Designing a nanobody against a HicA family toxin

The target is a bacterial addiction module toxin of the HicA family, and the binder is a 123-residue nanobody. Nothing here is measured at the bench: the structures and every change in binding come from computation.

Target sequence: MKFRQVIEILNEYNITFLRNGKGSHKIYEGTHSGRTWMVVLSYDQLGDDAPKGTLDSIKRQSGIPKRRFRQ

Starting nanobody: QVQLQESGGGLVQAGGSLRLTCALSERSSSIKVMGWFRQPPGKEREFVASLNWNSGRTHYTDSVKGRFTISRDNAENTLYLQMNSLKTEDTAVYYCAADRITVPMSDKDIEYWGQGTQVTVSS

Backbone model:
């Protein structure tokens, strides 16, 4: 799964770009399911593949159902 | 297809003001972020300002903070850049840019670009 696709999923759940963090970190934030979620992304290019461990962390940080990340 | 059309560029004296306008096509309701970039003579294109369409959050490059203001109209079809206290180093071609996802400042990752409008600040 590419990082552009990850961000598309985050945006579907109202999690949008907030600010840059340290280094190459990109901070995303939003509210869905009655809660505020914060997701930290780190990528060089939107066309890069997100590693499995990174996707697992994104699923936890985002509160998005894991099945949404299956294509 | 999303189309962007810039206007409002021109010649202005240092210390003056200009307001740039970017018209967004009606077919572009999926836009999540818009912004302004500029390309000074003989230099690389650089980020100026952005507006997150959903949250209203704005970001500015340091050299324009306090002088430039990015905003949008009530219909959310038009992006503005109000440029005050202009300096000769603000001389550039200004580009409107947009994307269907919220992305940080990277012009190589931005999906849609306008044609550009020239801003010239004379001393």
């Amino acid at each position: 799964m590419k990082f552009r696709q990850v961000i598309e999923i985050l945006n579907e759940y109202n999690i949008t770009f907030l600010r840059n963090g340290k280094g190459s970190h990109k901070i995303y934030e939003g509210t869905h399911s009655g809660r505020t979620w914060m997701v930290v992304l780190s990528y060089d290019q939107l066309g890069d593949d997100a590693p499995k461990g990174t996707l697992d962390s994104i699923k936890r940080q985002s509160g998005i159902p894991k099945r949404r990340f299956r294509q | 297809q999303v189309q962007l059309q810039e206007s409002g560029g021109g010649l202005v004296q240092a210390g003056g003001s200009l307001r740039l306008t970017c018209a967004l096509s009606e077919r572009s309701s999926s836009i999540k972020v818009m912004g302004w970039f500029r390309q000074p003579p003989g230099k690389e294109r650089e980020f100026v300002a952005s507006l997150n369409w959903n949250s209203g959050r704005t970001h500015y490059t340091d050299s324009v903070k306090g002088r430039f203001t990015i905003s949008r109209d009530n219909a959310e079809n038009t992006l503005y850049l109000q440029m005050n206290s202009l300096k000769t180093e603000d001389t550039a071609v200004y580009y409107c840019a947009a994307d269907r996802i919220t992305v940080p400042m990277s012009d190589k990752d931005i999906e849609y670009w306008g044609q550009g409008t020239q801003v010239t600040v004379s001393s």

The site spans a helical face (R4, I7, E8, N11), neighbouring strands (T16 to R19, Y28) and a loop (Y43 to G47). Numbering runs sequentially along each chain, without an antibody scheme.

The nanobody initially engages it mostly through CDR3, its third binding loop. Its D99 and E111 form salt bridges with target R4, while I101, T102, V103, P104 and D109 spread across the site. R57, in CDR2, rests on target L18. Each design is made from and compared with the template, the best sequence so far.

I101Y is a poorer predicted binder than the starting template. The isoleucine lies against target R4, I7 and E8, and with tyrosine there the model cannot place the nanobody reliably. A large ring may fit this helical face badly, though without a trustworthy pose that is only an inference.

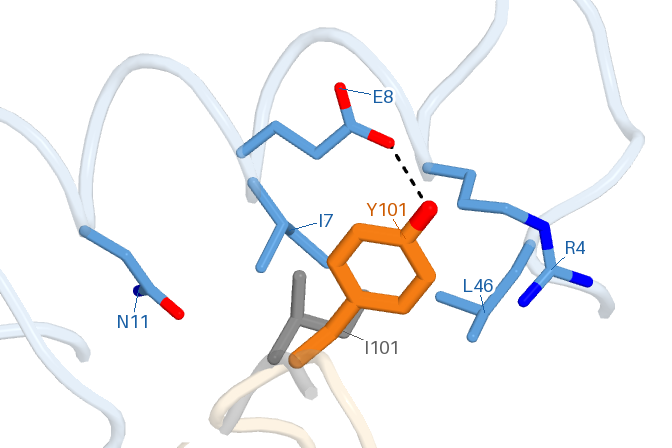
I101Y beside target R4, I7, E8, N11 and L46, with the old side chain gray, the new one orange and the target blue. Each close-up shows one of several predicted models, with close polar atoms joined by dashes; some don't hold up in repeat predictions, and the text doesn't count them.

N52H+I101Y also gives a poorer predicted binder. N52, in CDR2, only grazes target T16 and F17. Placement is again uncertain, so histidine there does not rescue the tyrosine.

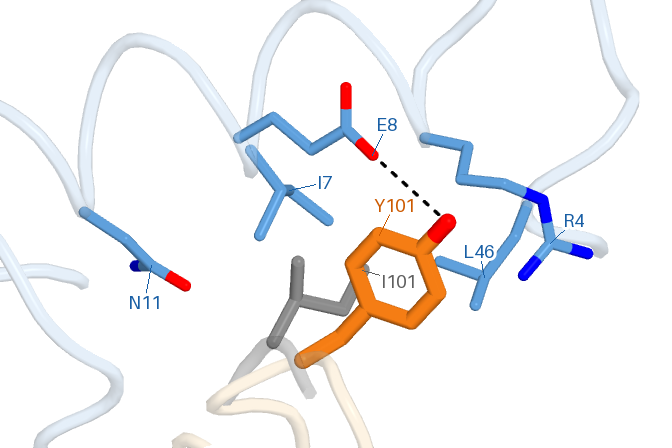
I101Y from this pair, near target R4, I7, E8 and N11.

With D99E+I101S, the nanobody is a poorer predicted binder and has no dependable pose. One substitution lengthens the acid paired with target R4, and the other puts a small polar group where isoleucine covers the helix. Either could be responsible.

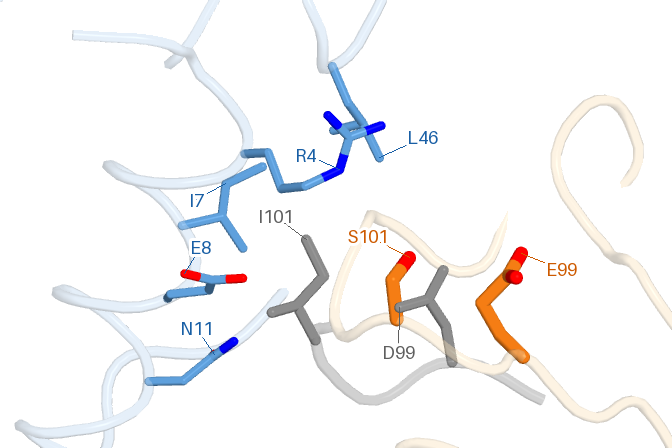
D99E+I101S with target R4, I7, E8, N11 and L46.

T102Y+D109W yields a poorer predicted binder. T102 hydrogen bonds to target N11, Y28 and the F17 backbone, while D109 makes a backbone hydrogen bond with R4 and leans on L46. Two bulky rings may crowd these close contacts, but the new arrangement is unresolved.

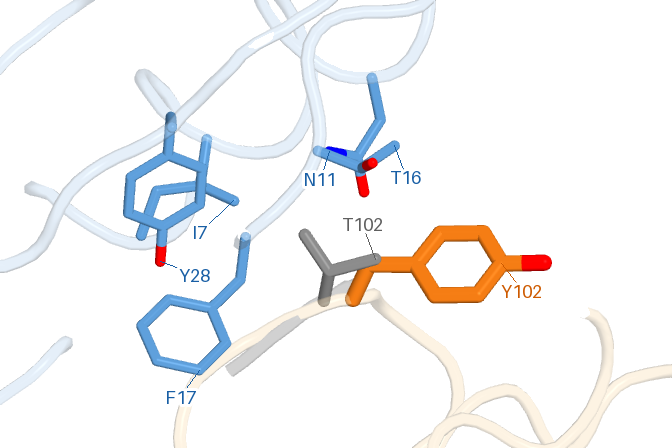
T102Y among target I7, N11, T16, F17 and Y28.

P104R+D109P is likewise a poorer predicted binder, with no settled position. The pair removes a proline resting on target F17 and K26 and adds one at 109. Proline restricts the backbone and lacks an amide hydrogen, so either change could reshape CDR3.

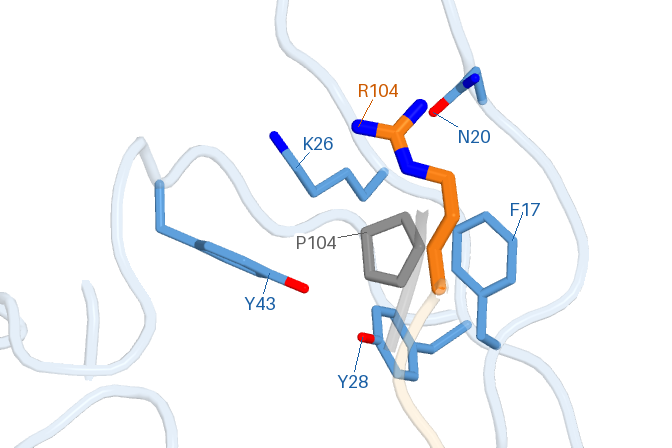
P104R near target F17, K26, Y28 and Y43.

D99E alone makes a poorer predicted binder. Glutamate keeps the charge that pairs with target R4 but adds a methylene, and the model loses confidence in the complex. This suggests that reach matters as well as charge.

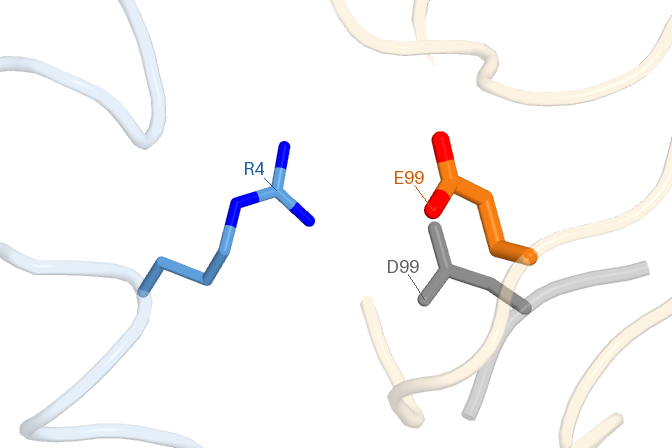
D99E beside target R4.

I101E produces a poorer predicted binder, again of uncertain placement. Target R4 might seem to invite an acid, but the isoleucine also contacts greasy I7 and acidic E8, both unlikely partners for a carboxylate.

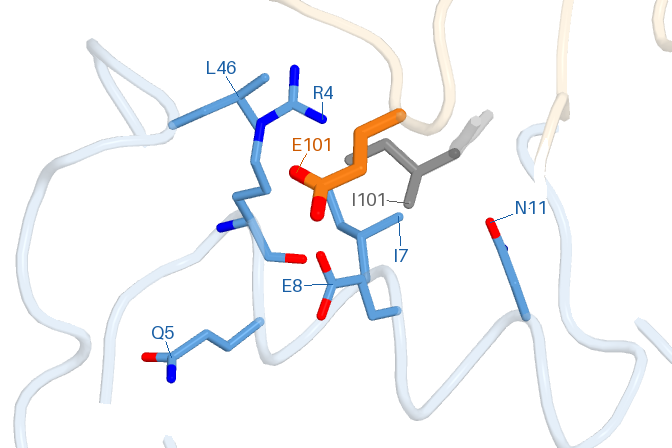
I101E laid onto the earlier design's pose, near target R4, I7 and E8.

For I101K+P104Y, the result is a poorer predicted binder. Lysine brings positive charge toward target R4 as well as E8, and tyrosine replaces the compact proline on F17 and K26. No reliable structure shows which matters.

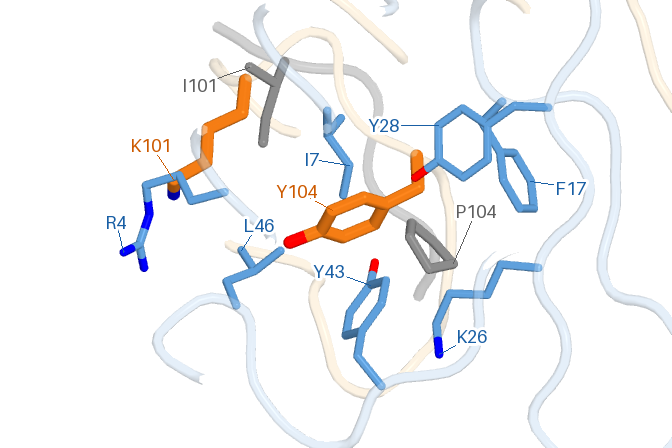
I101K+P104Y with target R4, I7, F17, K26 and Y28.

K32D is a poorer predicted binder, with a doubtful pose. This CDR1 lysine only brushes target N11, so its contacts do not explain the cost of reversing its charge.

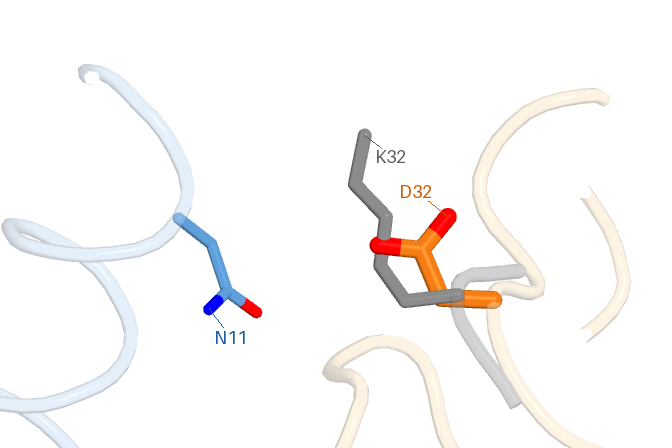
K32D near target N11.

D99R+R100L comes out as a poorer predicted binder that cannot be positioned with confidence. Arginine at 99 would face target R4 with a like charge, a plausible penalty. R100 hardly reaches target N11, and the leucine's share is unknown.

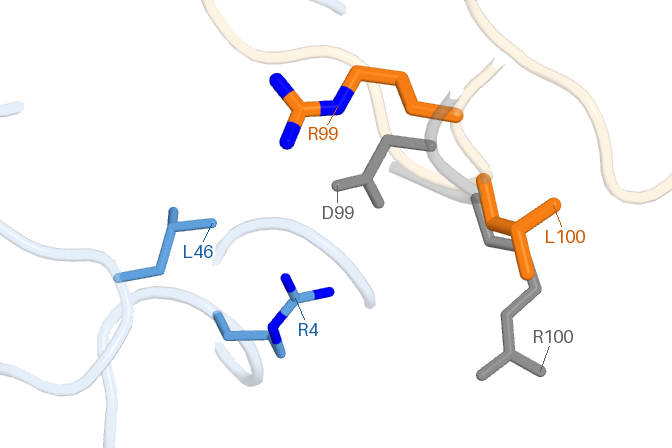
D99R+R100L with target R4 and L46.

I101L+D109E gives a poorer predicted binder with no clear docking. Both substitutions are conservative, shifting a branch point against the target helix and lengthening the acid beside target L46. Shape probably matters at one or both positions.

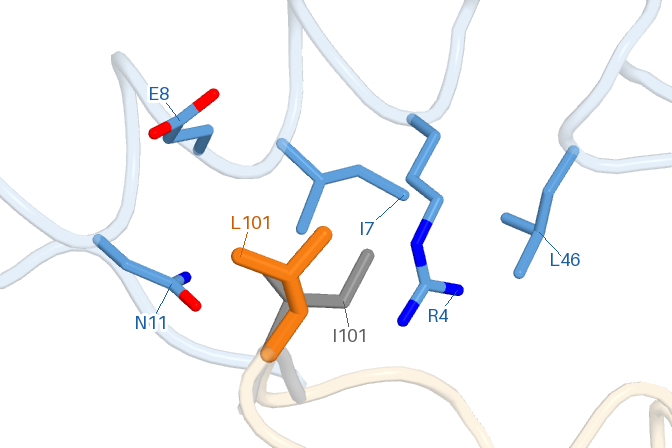
I101L near target R4, I7, E8, N11 and L46.

V103S is a better predicted binder and becomes the template. Valine sits against target L46, whereas serine only skims F17 and Y28. Other nanobody residues gain contacts: I101 meets target L46, K108 meets Q45, and D109 hydrogen bonds to the L46 backbone. The smaller side chain may let CDR3 settle closer to the target loop.

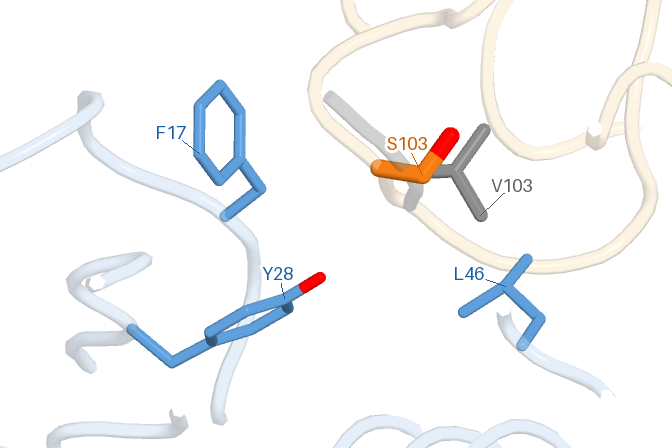
V103S with target F17, Y28 and L46.

P104I+D109R is a far poorer predicted binder, and its pose is unreliable. In the template, P104 rests on target F17 and K26, while D109 engages R4, Q45 and L46. A long cation near R4 could upset that network, although the isoleucine may contribute too.

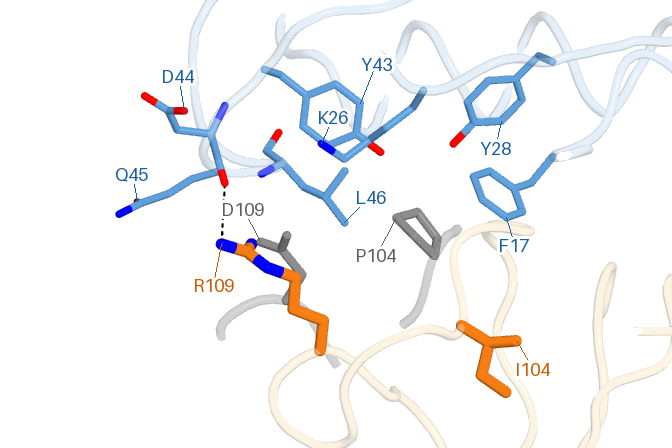
P104I+D109R with target F17, K26, Y28 and Y43 to L46.

R100K makes a poorer predicted binder, with uncertain placement. The charge is retained, and the arginine has only a marginal contact with target N11, so the interface offers no clear explanation.

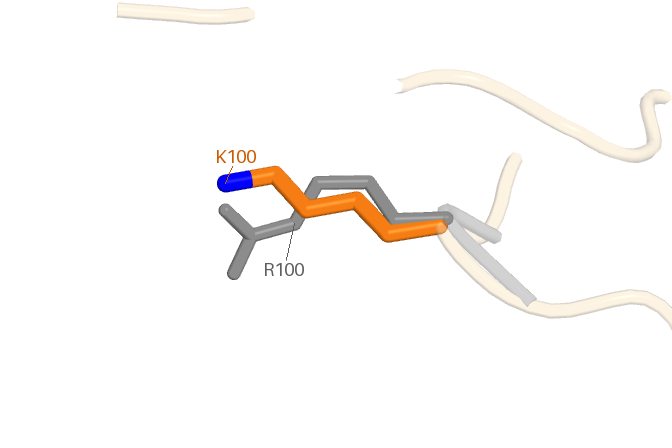
R100K, with no target residue close enough to draw.

With T102V+P104G, the design is a better predicted binder, and both substitutions join the template. Valine resembles threonine in shape but has no hydroxyl. It keeps the backbone hydrogen bond with target N11 and the packing on T16, but gives up the other hydrogen bonds and the packing on F17. Glycine only grazes target F17, Y28 and Y43, and nanobody R57 leaves target L18. These losses do not explain the gain. Glycine might relax the loop, or valine might be easier to bury, but neither is tested alone.

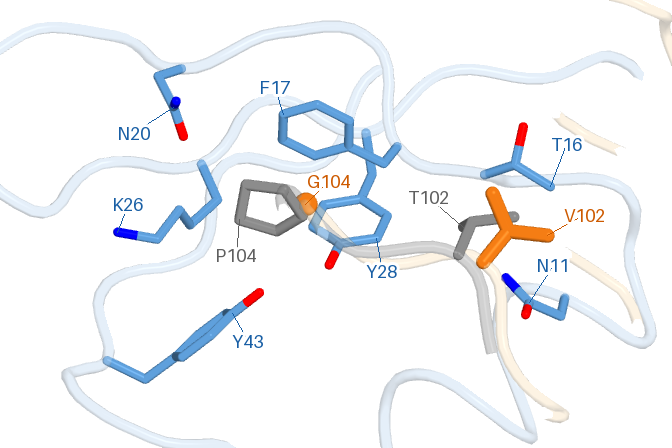
T102V+P104G with target N11, T16, F17, K26, Y28 and Y43.

D99N+S103G yields a far poorer predicted binder with no credible pose. Asparagine lacks the charge for the salt bridge with target R4. Glycine removes a serine lightly touching I7, F17, Y28, Y43 and L46, and next to G104 it may leave the loop too flexible. The two effects cannot be separated.

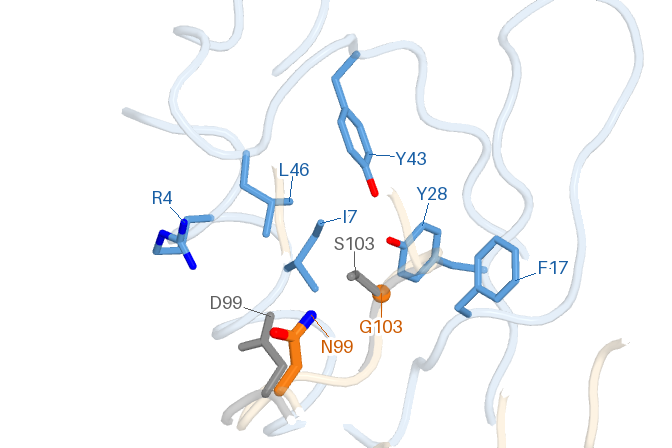
D99N+S103G with target R4, I7, F17, Y28, Y43 and L46.

V33E+I110V is a far better predicted binder and is carried forward. Neither position, in CDR1 and CDR3 respectively, touches the target consistently before or after. Elsewhere, S103 now packs against target I7 and K108 forms a salt bridge with target D44, while I101 loses its contact with L46. The effect is presumably indirect, perhaps through how CDR3 sits on the nanobody, and neither substitution can claim it alone.

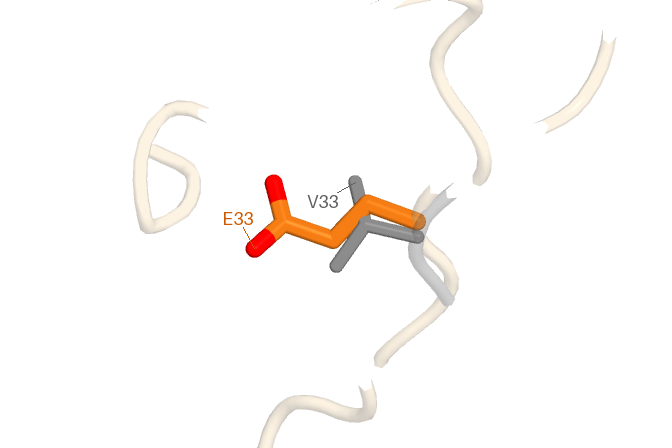
V33E, with no target residue close enough to draw.

The best design overall is V33E+T102V+V103S+P104G+I110V, a far better predicted binder than the start, with a confidently modelled interface.

Final nanobody: QVQLQESGGGLVQAGGSLRLTCALSERSSSIKEMGWFRQPPGKEREFVASLNWNSGRTHYTDSVKGRFTISRDNAENTLYLQMNSLKTEDTAVYYCAADRIVSGMSDKDVEYWGQGTQVTVSS

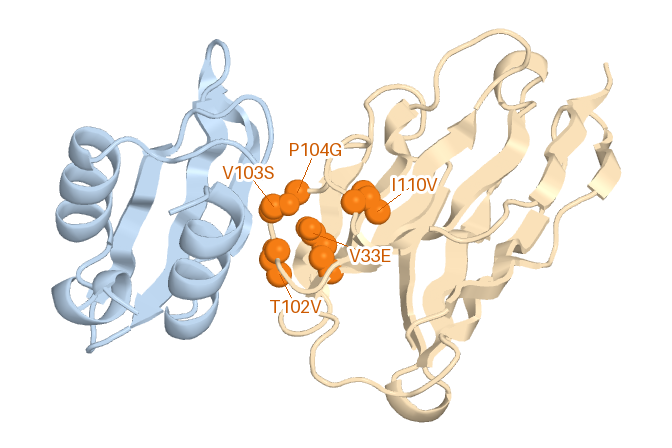
The final complex, with the target pale blue, the nanobody pale orange and side chains that differ from the start as orange spheres.

The predictions favor a binder that flanks target R4 with acids at 99 and 111 and covers R4, I7 and E8 with isoleucine at 101. Aspartate is preferred at 99, where even glutamate does worse. At the target loop, K108 pairs with D44, and D109 packs on Q45 and L46 while making backbone hydrogen bonds with R4 and L46. On the strands, CDR2 residues R57 and H59 contact F17 and L18 and hydrogen bond to their backbone. Positions 57, 59, 108 and 111 are never varied, so their support comes from the modelled structure alone.

At the tip of CDR3, the predictions favor compact residues: valine at 102 against target N11 and T16, serine at 103 against I7, and glycine at 104, with the first and last supported only as a pair. They also favor E33 with V110, and keeping K32 and R100, although these make little or no contact. They argue against removing the charge at 99, putting a ring or a charge at 101, and adding bulk at 102, 104 or 109, though much of that evidence comes from paired substitutions.